The target is a MORN repeat variant from Flavobacteriaceae, possibly one domain of a larger protein: MKTILILSVMMLGMITYAQEVKPKFDQLKDGTIEATYFHENGTIAQKGFFMNKKRHGEWTSFDKKGQKTAIAEFENGQKIGKWFIWNGDKLTEVDYRKNKIASVNTWIDNTAVASNKP

The starting binder is a 124-residue nanobody: DVQLVESGGGLVHPGGSLRLSCAASGRTFLISGMGWFRQAPGKDREFVAAITWLFGDTYYADSVQGRFTISRDNDKNSVYLQMNSLKPEDTAVYYCAATELGDRTYDEGAYLYWGRGTQVTVSS

Computed backbone of the complex, before any changes:
Amino acid sequence: MKTILILSVMMLGMITYAQEVKPKFDQLKDGTIEATYFHENGTIAQKGFFMNKKRHGEWTSFDKKGQKTAIAEFENGQKIGKWFIWNGDKLTEVDYRKNKIASVNTWIDNTAVASNKP
Amino acid sequence: DVQLVESGGGLVHPGGSLRLSCAASGRTFLISGMGWFRQAPGKDREFVAAITWLFGDTYYADSVQGRFTISRDNDKNSVYLQMNSLKPEDTAVYYCAATELGDRTYDEGAYLYWGRGTQVTVSS
């Protein structure tokens, strides 16, 4: 039964308990939990992995039309690696090092319009 | 920069409910999280709730856990605080805040942008 972990995750609270479709959790052989969350219309809202009750590995978010809005990476609950964030025709690329932003690039229609390097 | 405008404050009886809203504008792509802080007369400003922008992880102060719910609408660049089972101790000015950093979203020092505040009064 995959529900044992649900009790301990409920304290962490994903927001928007207004969603009527329950998330799915699948325990993998290495102890990683694969998670899928849904929008109220039943389409996938986000999916990714947990390890030790913290976001781990690749996470992807989607709008209600099924289009990706972000591709992200976590380790031990911390933001790491290169994140891609779509907002309309704008793509923002953020490099994280343990929650800290190392660089930001922004494109509109695949043309870079801003680069924010530390 | 980012501008934040709160609304939804008011007067309510104990046990009642209010919903605060905060709309963000400007360079909103910089936001990695948003939260609510409150300050009662004569007290330090304290953390209430926060939510991460893209994946919706939520954090709550112990004093409001189970009664308050933070949520977001990324299409409207907005965050909401549903406050239920209100107590006189919840009386305060509530401030919306936003951070560019992904760590320590409950830490006031991580928040760069602040609203003007909205008054919530819980009184019989």

All structures and binding effects described here are computed, and none has been measured. Residues are numbered sequentially along each chain, without an antibody numbering scheme.

The nanobody sits against the target's strands mainly through its CDR2 loop. Binder Phe55 lies among target Gln46, Arg55, Trp59, Thr60, Ser61, Ala72, Phe74 and Trp83, with backbone hydrogen bonds to the first two. Binder Leu54 rests on target Ala70, Trp83 and Ile85, while binder Asp57 forms a salt bridge with target Arg55. In CDR3, Asp103 touches target Asn99.

Each step mutates the binder and is compared with the parent sequence, meaning the best design so far.

## Step 1

Should S32V with F55N be a priority when choosing binders to make?

Result: No, predicted binding falls. In the parent, CDR1's Ser32 grazes target Lys79 and Tyr96, while binder Phe55 fills a largely aromatic patch. The variant has no reliable pose. A small, polar asparagine probably cannot replace the ring, though valine may contribute too.

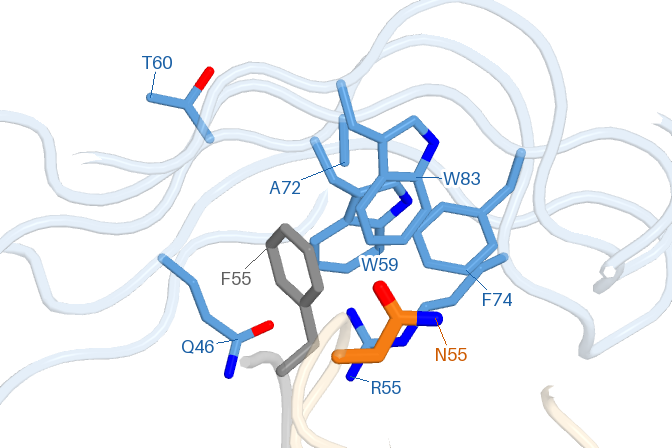
F55N is overlaid on the parent pose near target Trp59, Phe74 and Trp83, with the old side chain gray, the new one orange and target residues blue. Dashes in these pictures mark polar contacts in a single prediction; some don't hold up in repeat predictions, and the text doesn't count them.

## Step 2

Do I51Y and D103S leave the target bound more firmly?

Result: No, less firmly in the prediction, and the binder's placement becomes uncertain. Ile51 in CDR2 has no steady target contact, so a bulky tyrosine might disturb the loop itself. Serine at binder position 103 may give up the contact with target Asn99.

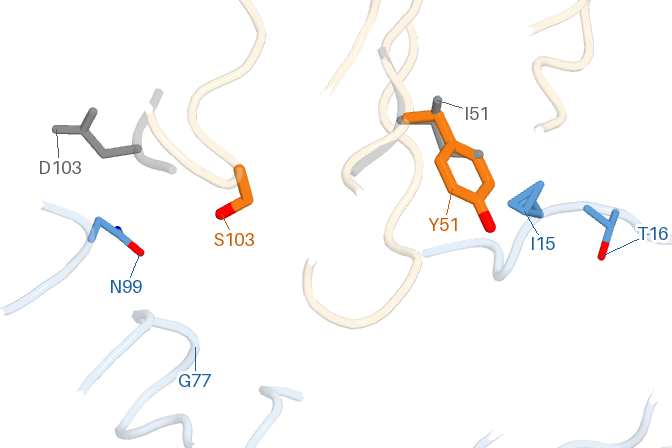
D103S and I51Y are overlaid on the parent pose, with target Ile15, Thr16, Gly77 and Asn99.

## Step 3

What consequence do G33D and E100L have for binding?

Result: Predicted binding becomes weaker. Gly33 in CDR1 has no lasting target contact, and Glu100 in CDR3 only brushes target Ile101. With no trustworthy pose for the variant, the contacts do not explain the loss.

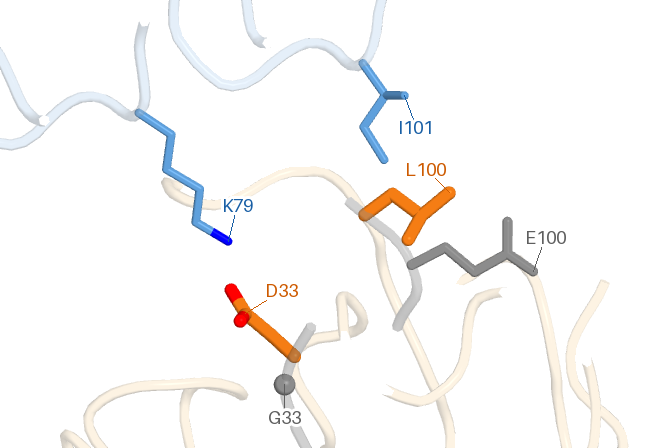
E100L and G33D are shown with target Lys79 and Ile101.

## Step 4

Statement: D57E with D103S would impair recognition of the target. True?

Result: True, recognition is predicted to suffer, and no clear pose emerges. Glutamate keeps binder Asp57's charge, but its extra length may misalign the salt bridge to target Arg55. D103S has now appeared in two weaker pairs, though never alone.

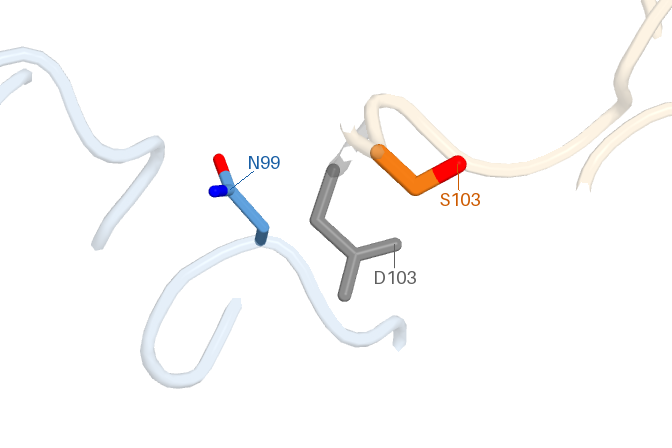
D103S is overlaid on the parent pose beside target Asn99.

## Step 5

With S32W and D57E, is binding tightened or loosened?

Result: Loosened, by the look of the model, which cannot place the binder with confidence. Tryptophan may crowd the spot where binder Ser32 skims target Lys79 and Tyr96. Alternatively, the longer acid at binder position 57 may again be the problem.

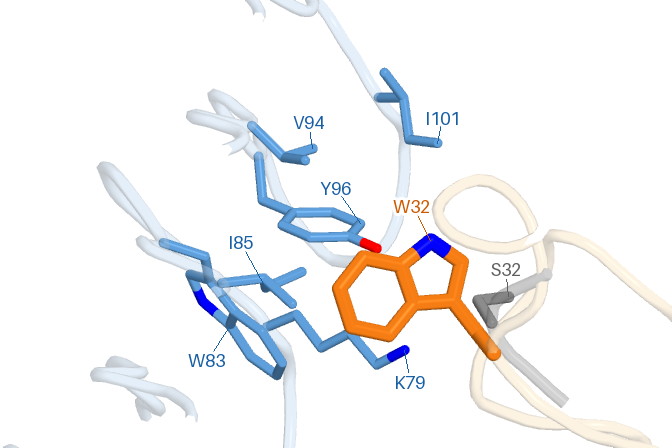
S32W is shown among target Lys79, Trp83, Tyr96 and Ile101.

## Step 6

Do R104D and T105Y deserve priority for making?

Result: Yes, predicted binding rises. Neither original CDR3 residue holds a steady target contact. The new Tyr105 hydrogen-bonds to target Lys79, and binder Leu101 now packs against target Ile101. Binder Asp104 has no steady partner, but trading a positive charge for a negative one may suit this lysine-rich surface. Both mutations enter the parent sequence.

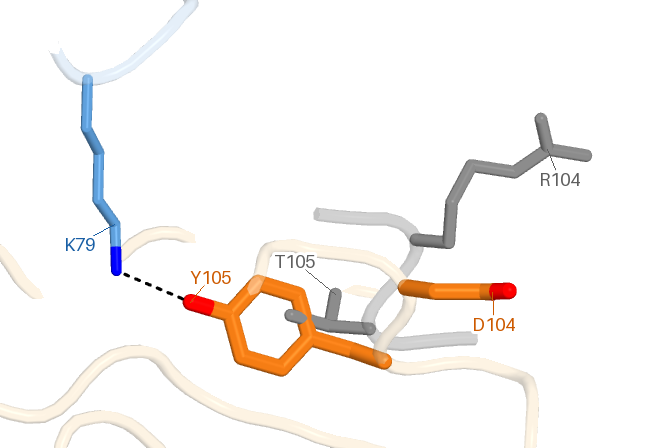
T105Y and R104D are shown with target Lys79.

## Step 7

Is the target held more firmly with T28R and F55Y?

Result: No, far less firmly by prediction, with no dependable pose. Thr28 in CDR1 makes only glancing contact with target Asn87, whereas binder Phe55 is closely surrounded. Tyrosine's hydroxyl may not fit there, although the added arginine cannot be ruled out as a cause.

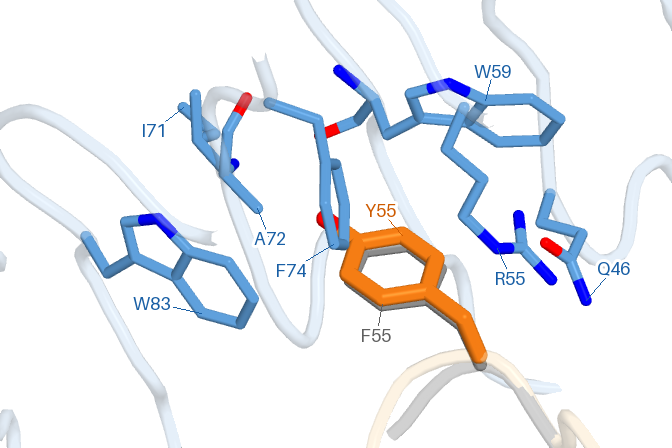
F55Y is overlaid on the parent pose among target Arg55, Trp59, Phe74 and Trp83.

## Step 8

What do I31K and D103E do to binding?

Result: Binding is expected to become stronger, and the pose shifts. Binder Asp103 touches only target Asn99. Glutamate also reaches target Lys100 and Ile101 and hydrogen-bonds to the latter's backbone, so its extra length plausibly helps. CDR1 position 31 has no steady contact as either isoleucine or lysine at this stage. Both mutations are carried forward.

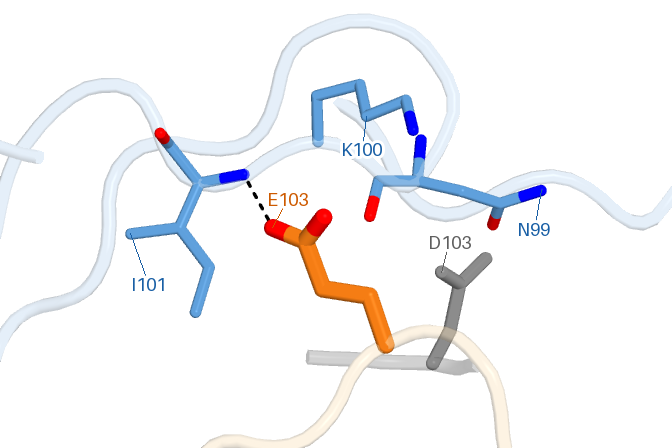
D103E is shown with target Asn99, Lys100 and Ile101, the old binder laid onto the new pose.

## Step 9

Statement: L30R with L101F would impair recognition. True?

Result: True, and the predicted loss is large. Leu30 in CDR1 rests on target Thr92, whereas arginine there puts a positive charge near target Lys90, a likely repulsion. Binder Phe101 keeps leucine's contact with target Val104 and adds packing on Thr92 and a backbone hydrogen bond to Tyr96. However, the pose moves, and binder Glu103 loses its contact with target Lys100.

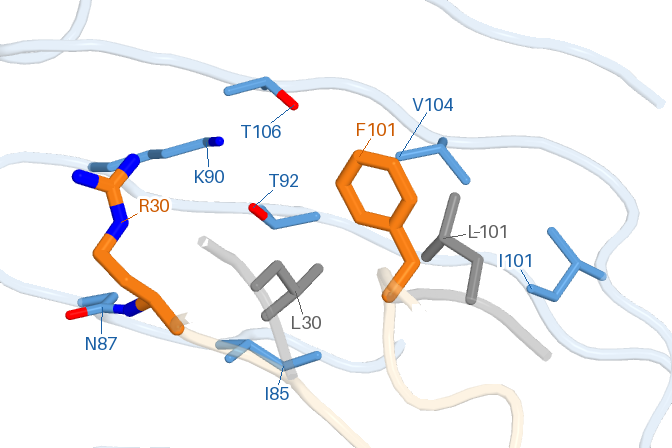
L101F and L30R are shown with target Lys90, Thr92 and Val104.

## Step 10

Do L54I and D57L tighten or loosen binding?

Result: They loosen it greatly in the model, leaving the pose unresolved. Isoleucine preserves the hydrophobic character of binder Leu54, which lies on target Ala70 and Ile85. Leucine at binder position 57 cannot form the salt bridge with target Arg55, making it the likelier cause.

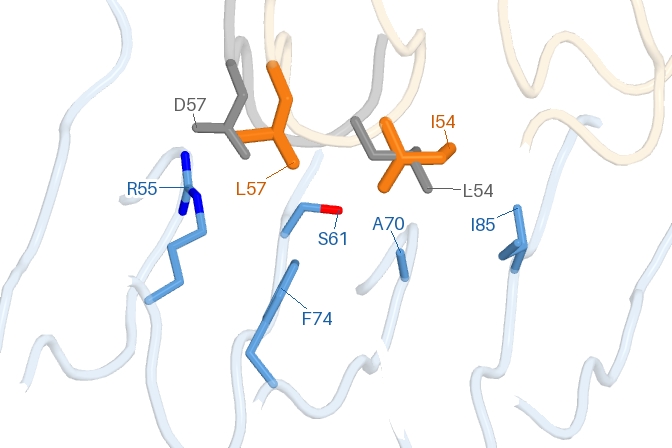
L54I and D57L are shown with target Arg55, Ala70 and Ile85.

## Step 11

Should F29Q with F55T move up the list to make?

Result: No, predicted binding falls sharply, and no credible pose remains. Phe29 in CDR1 makes a backbone hydrogen bond to target Asn87, and its ring may help shape the loop. Threonine at binder position 55 is probably too small to cover target Trp59, Phe74 and Trp83.

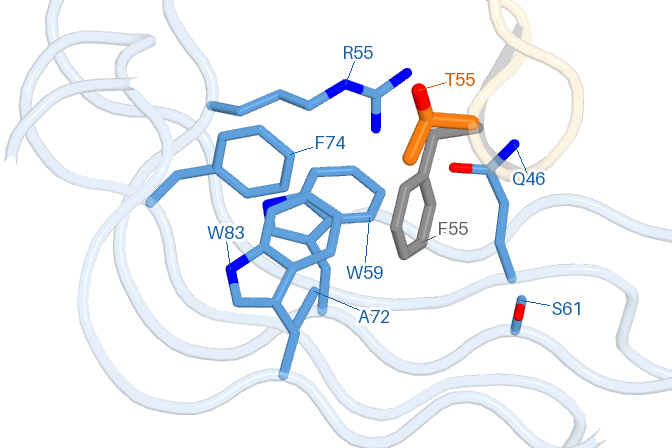
F55T is overlaid on the parent pose near target Trp59, Phe74 and Trp83.

## Step 12

Do G33D and L54I give a firmer hold on the target?

Result: Yes, the computed hold is firmer. Where glycine had no steady contact, binder Asp33 forms a salt bridge with target Lys79. Binder Ile54 keeps target Ala70 and Ile85 and regains Trp83, which the starting leucine also touched.

As the pose shifts, binder Gly102 gains backbone hydrogen bonds to target Lys79 and Tyr96, and binder Asp104 bonds to target Asn99. Binder Tyr105 loses its bond to target Lys79, and a salt bridge between binder Asp75 and target Lys64 disappears.

Both mutations join the parent sequence. Each appeared earlier in a weaker pair, so partner mutations or the surrounding sequence seem to matter.

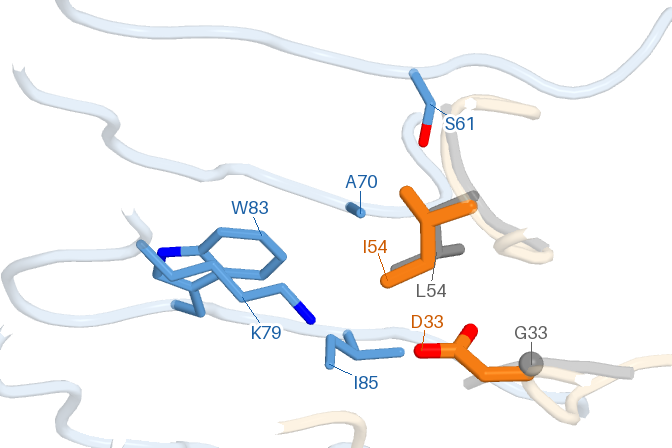
L54I and G33D are shown with target Ala70, Lys79, Trp83 and Ile85.

## Step 13

How do I54S and F55M affect binding?

Result: Predicted binding becomes much weaker, with no settled pose. Serine removes most of the hydrophobic surface that binder Ile54 presents to target Ala70, Trp83 and Ile85. Methionine is hydrophobic but lacks binder Phe55's flat ring. Together they probably undermine the CDR2 anchor.

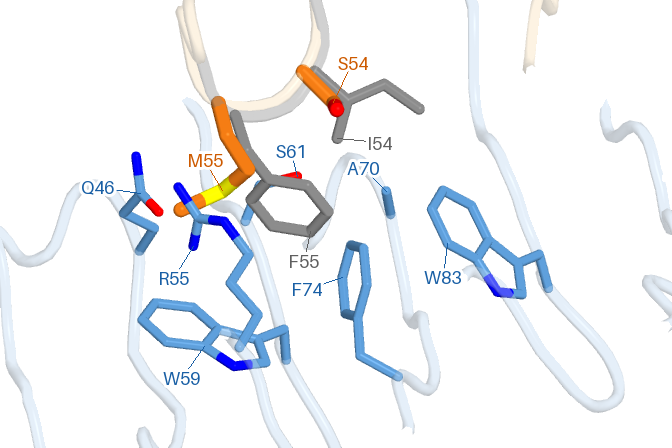
F55M and I54S are overlaid on the parent pose near target Trp59, Ala70, Phe74 and Trp83.

## Step 14

Statement: I54L with E103D would impair recognition. True?

Result: True, these two reversions lower predicted binding. Binder Leu54 touches the same target residues as isoleucine. Binder Asp103 still lies against target Lys100 and Ile101 but loses the hydrogen bond to the latter's backbone, supporting the idea that reach matters.

The salt bridge from binder Asp33 to target Lys79 also goes, as does the bond from binder Asp104 to target Asn99. Renewed contacts from binder Tyr105 to target Lys79 and binder Asp57 to target Arg55 apparently do not compensate.

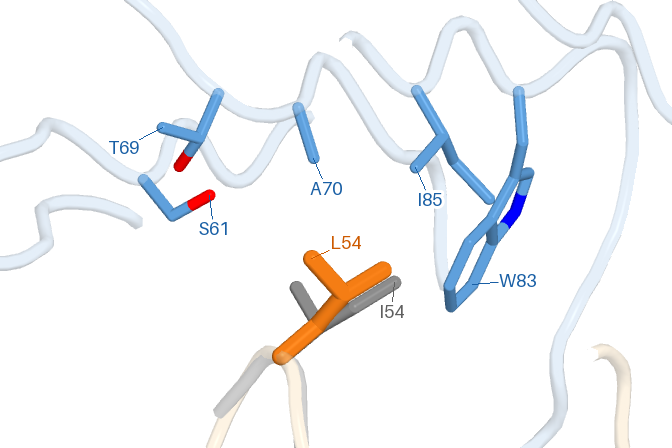
I54L is shown with target Ala70, Trp83 and Ile85.

## Step 15

With I54E and F55Y, is the interaction tighter or looser?

Result: Much looser, the prediction suggests, and the binder's position is uncertain. Glutamate brings a charge to the spot where binder Ile54 meets hydrophobic target side chains, which is probably costly. F55Y again accompanies a large loss, without being isolated as its cause.

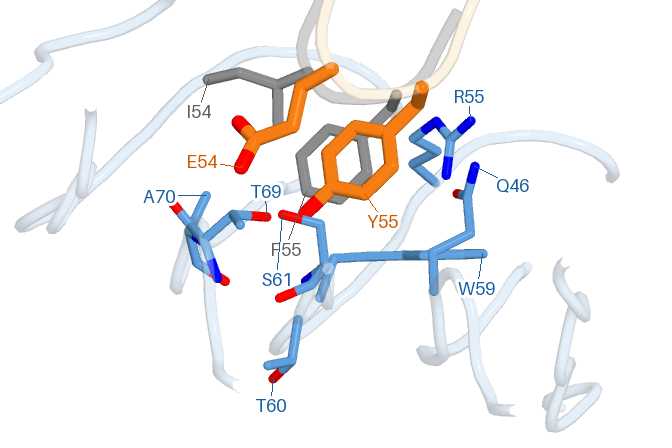
F55Y and I54E are overlaid on the parent pose near target Arg55, Trp59 and Ala70.

## Step 16

Is G102S with E103L worth prioritizing?

Result: No, predicted binding drops steeply. Binder Gly102's backbone bonds to target Lys79 and Tyr96 give way to a faint serine contact with Lys79, perhaps because this close approach needs glycine's small size or flexibility. Binder Leu103 still touches target Ile101, but loses glutamate's hydrogen bond and its contact with target Lys100.

The pose shifts, binder Asp33 loses its salt bridge, and binder Leu101 leaves target Val94 and Ile101.

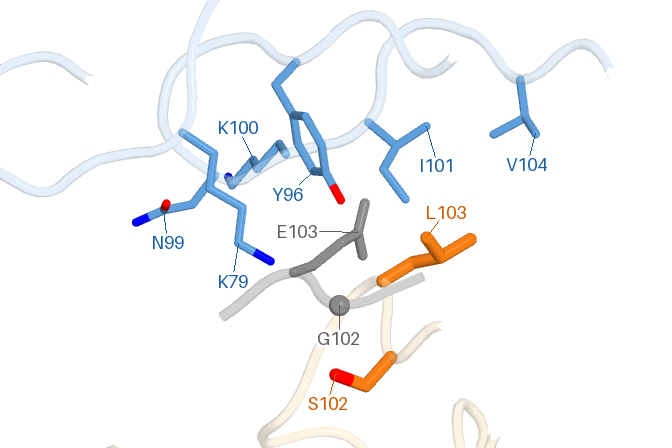
E103L and G102S are shown with target Lys79, Tyr96, Lys100 and Ile101.

## Step 17

Do F55D and G102N leave the target more firmly bound?

Result: No, far less firmly in the computation, with no convincing pose. Aspartate replaces binder Phe55's ring with a small charged group in an aromatic patch. Asparagine adds bulk where binder Gly102 approaches target Lys79 and Tyr96. Either could account for the loss.

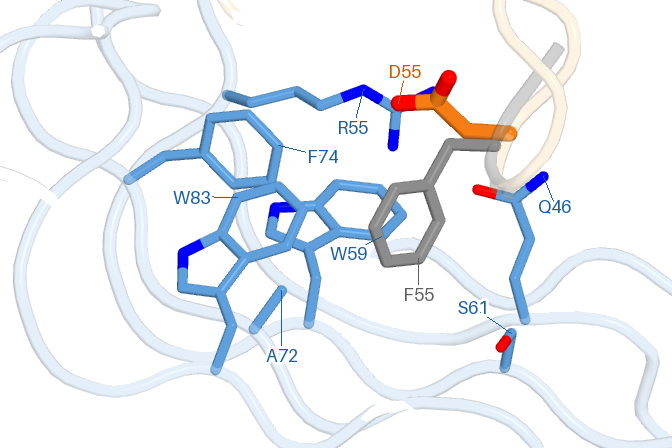
F55D is overlaid on the parent pose among target Arg55, Trp59, Phe74 and Trp83.

## The final design

The best design overall comes from step 12: DVQLVESGGGLVHPGGSLRLSCAASGRTFLKSDMGWFRQAPGKDREFVAAITWIFGDTYYADSVQGRFTISRDNDKNSVYLQMNSLKPEDTAVYYCAATELGEDYYDEGAYLYWGRGTQVTVSS

It carries I31K, G33D, L54I, D103E, R104D and T105Y. It is predicted to bind far better than the start, and its interface is modelled with confidence. In that model, binder Lys31 also rests on target Asn87, and binder Asp104 forms a salt bridge with target Lys100.

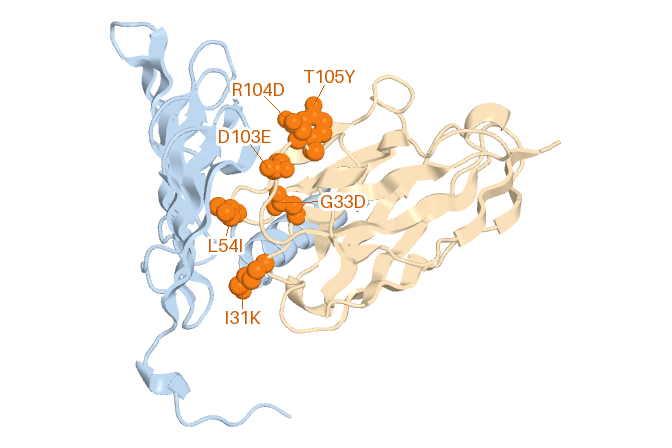
The whole final complex shows the target in pale blue, the binder in pale orange and side chains that differ from the start as orange spheres.

## What the target wants

The predictions favor a hydrophobic CDR2 anchor: phenylalanine at binder position 55 against target Trp59, Phe74 and Trp83, and isoleucine or leucine at 54 against target Ala70, Trp83 and Ile85. Around it, they favor aspartates at binder positions 33, 57 and 104, paired with target Lys79, Arg55 and Lys100 respectively.

In CDR3, the favored arrangement has Leu101 on target Thr92, Val94, Ile101 and Val104. Binder Gly102 brings the backbone close to target Lys79 and Tyr96, and binder Glu103 is long enough to bond to the backbone of target Ile101.

The predictions argue against replacing binder Phe55, Asp57 or Gly102, putting polar residues at binder position 54, shortening or neutralizing binder Glu103, and placing positive charge near target Lys90. Because every step changes two residues, these preferences for individual positions remain inferences.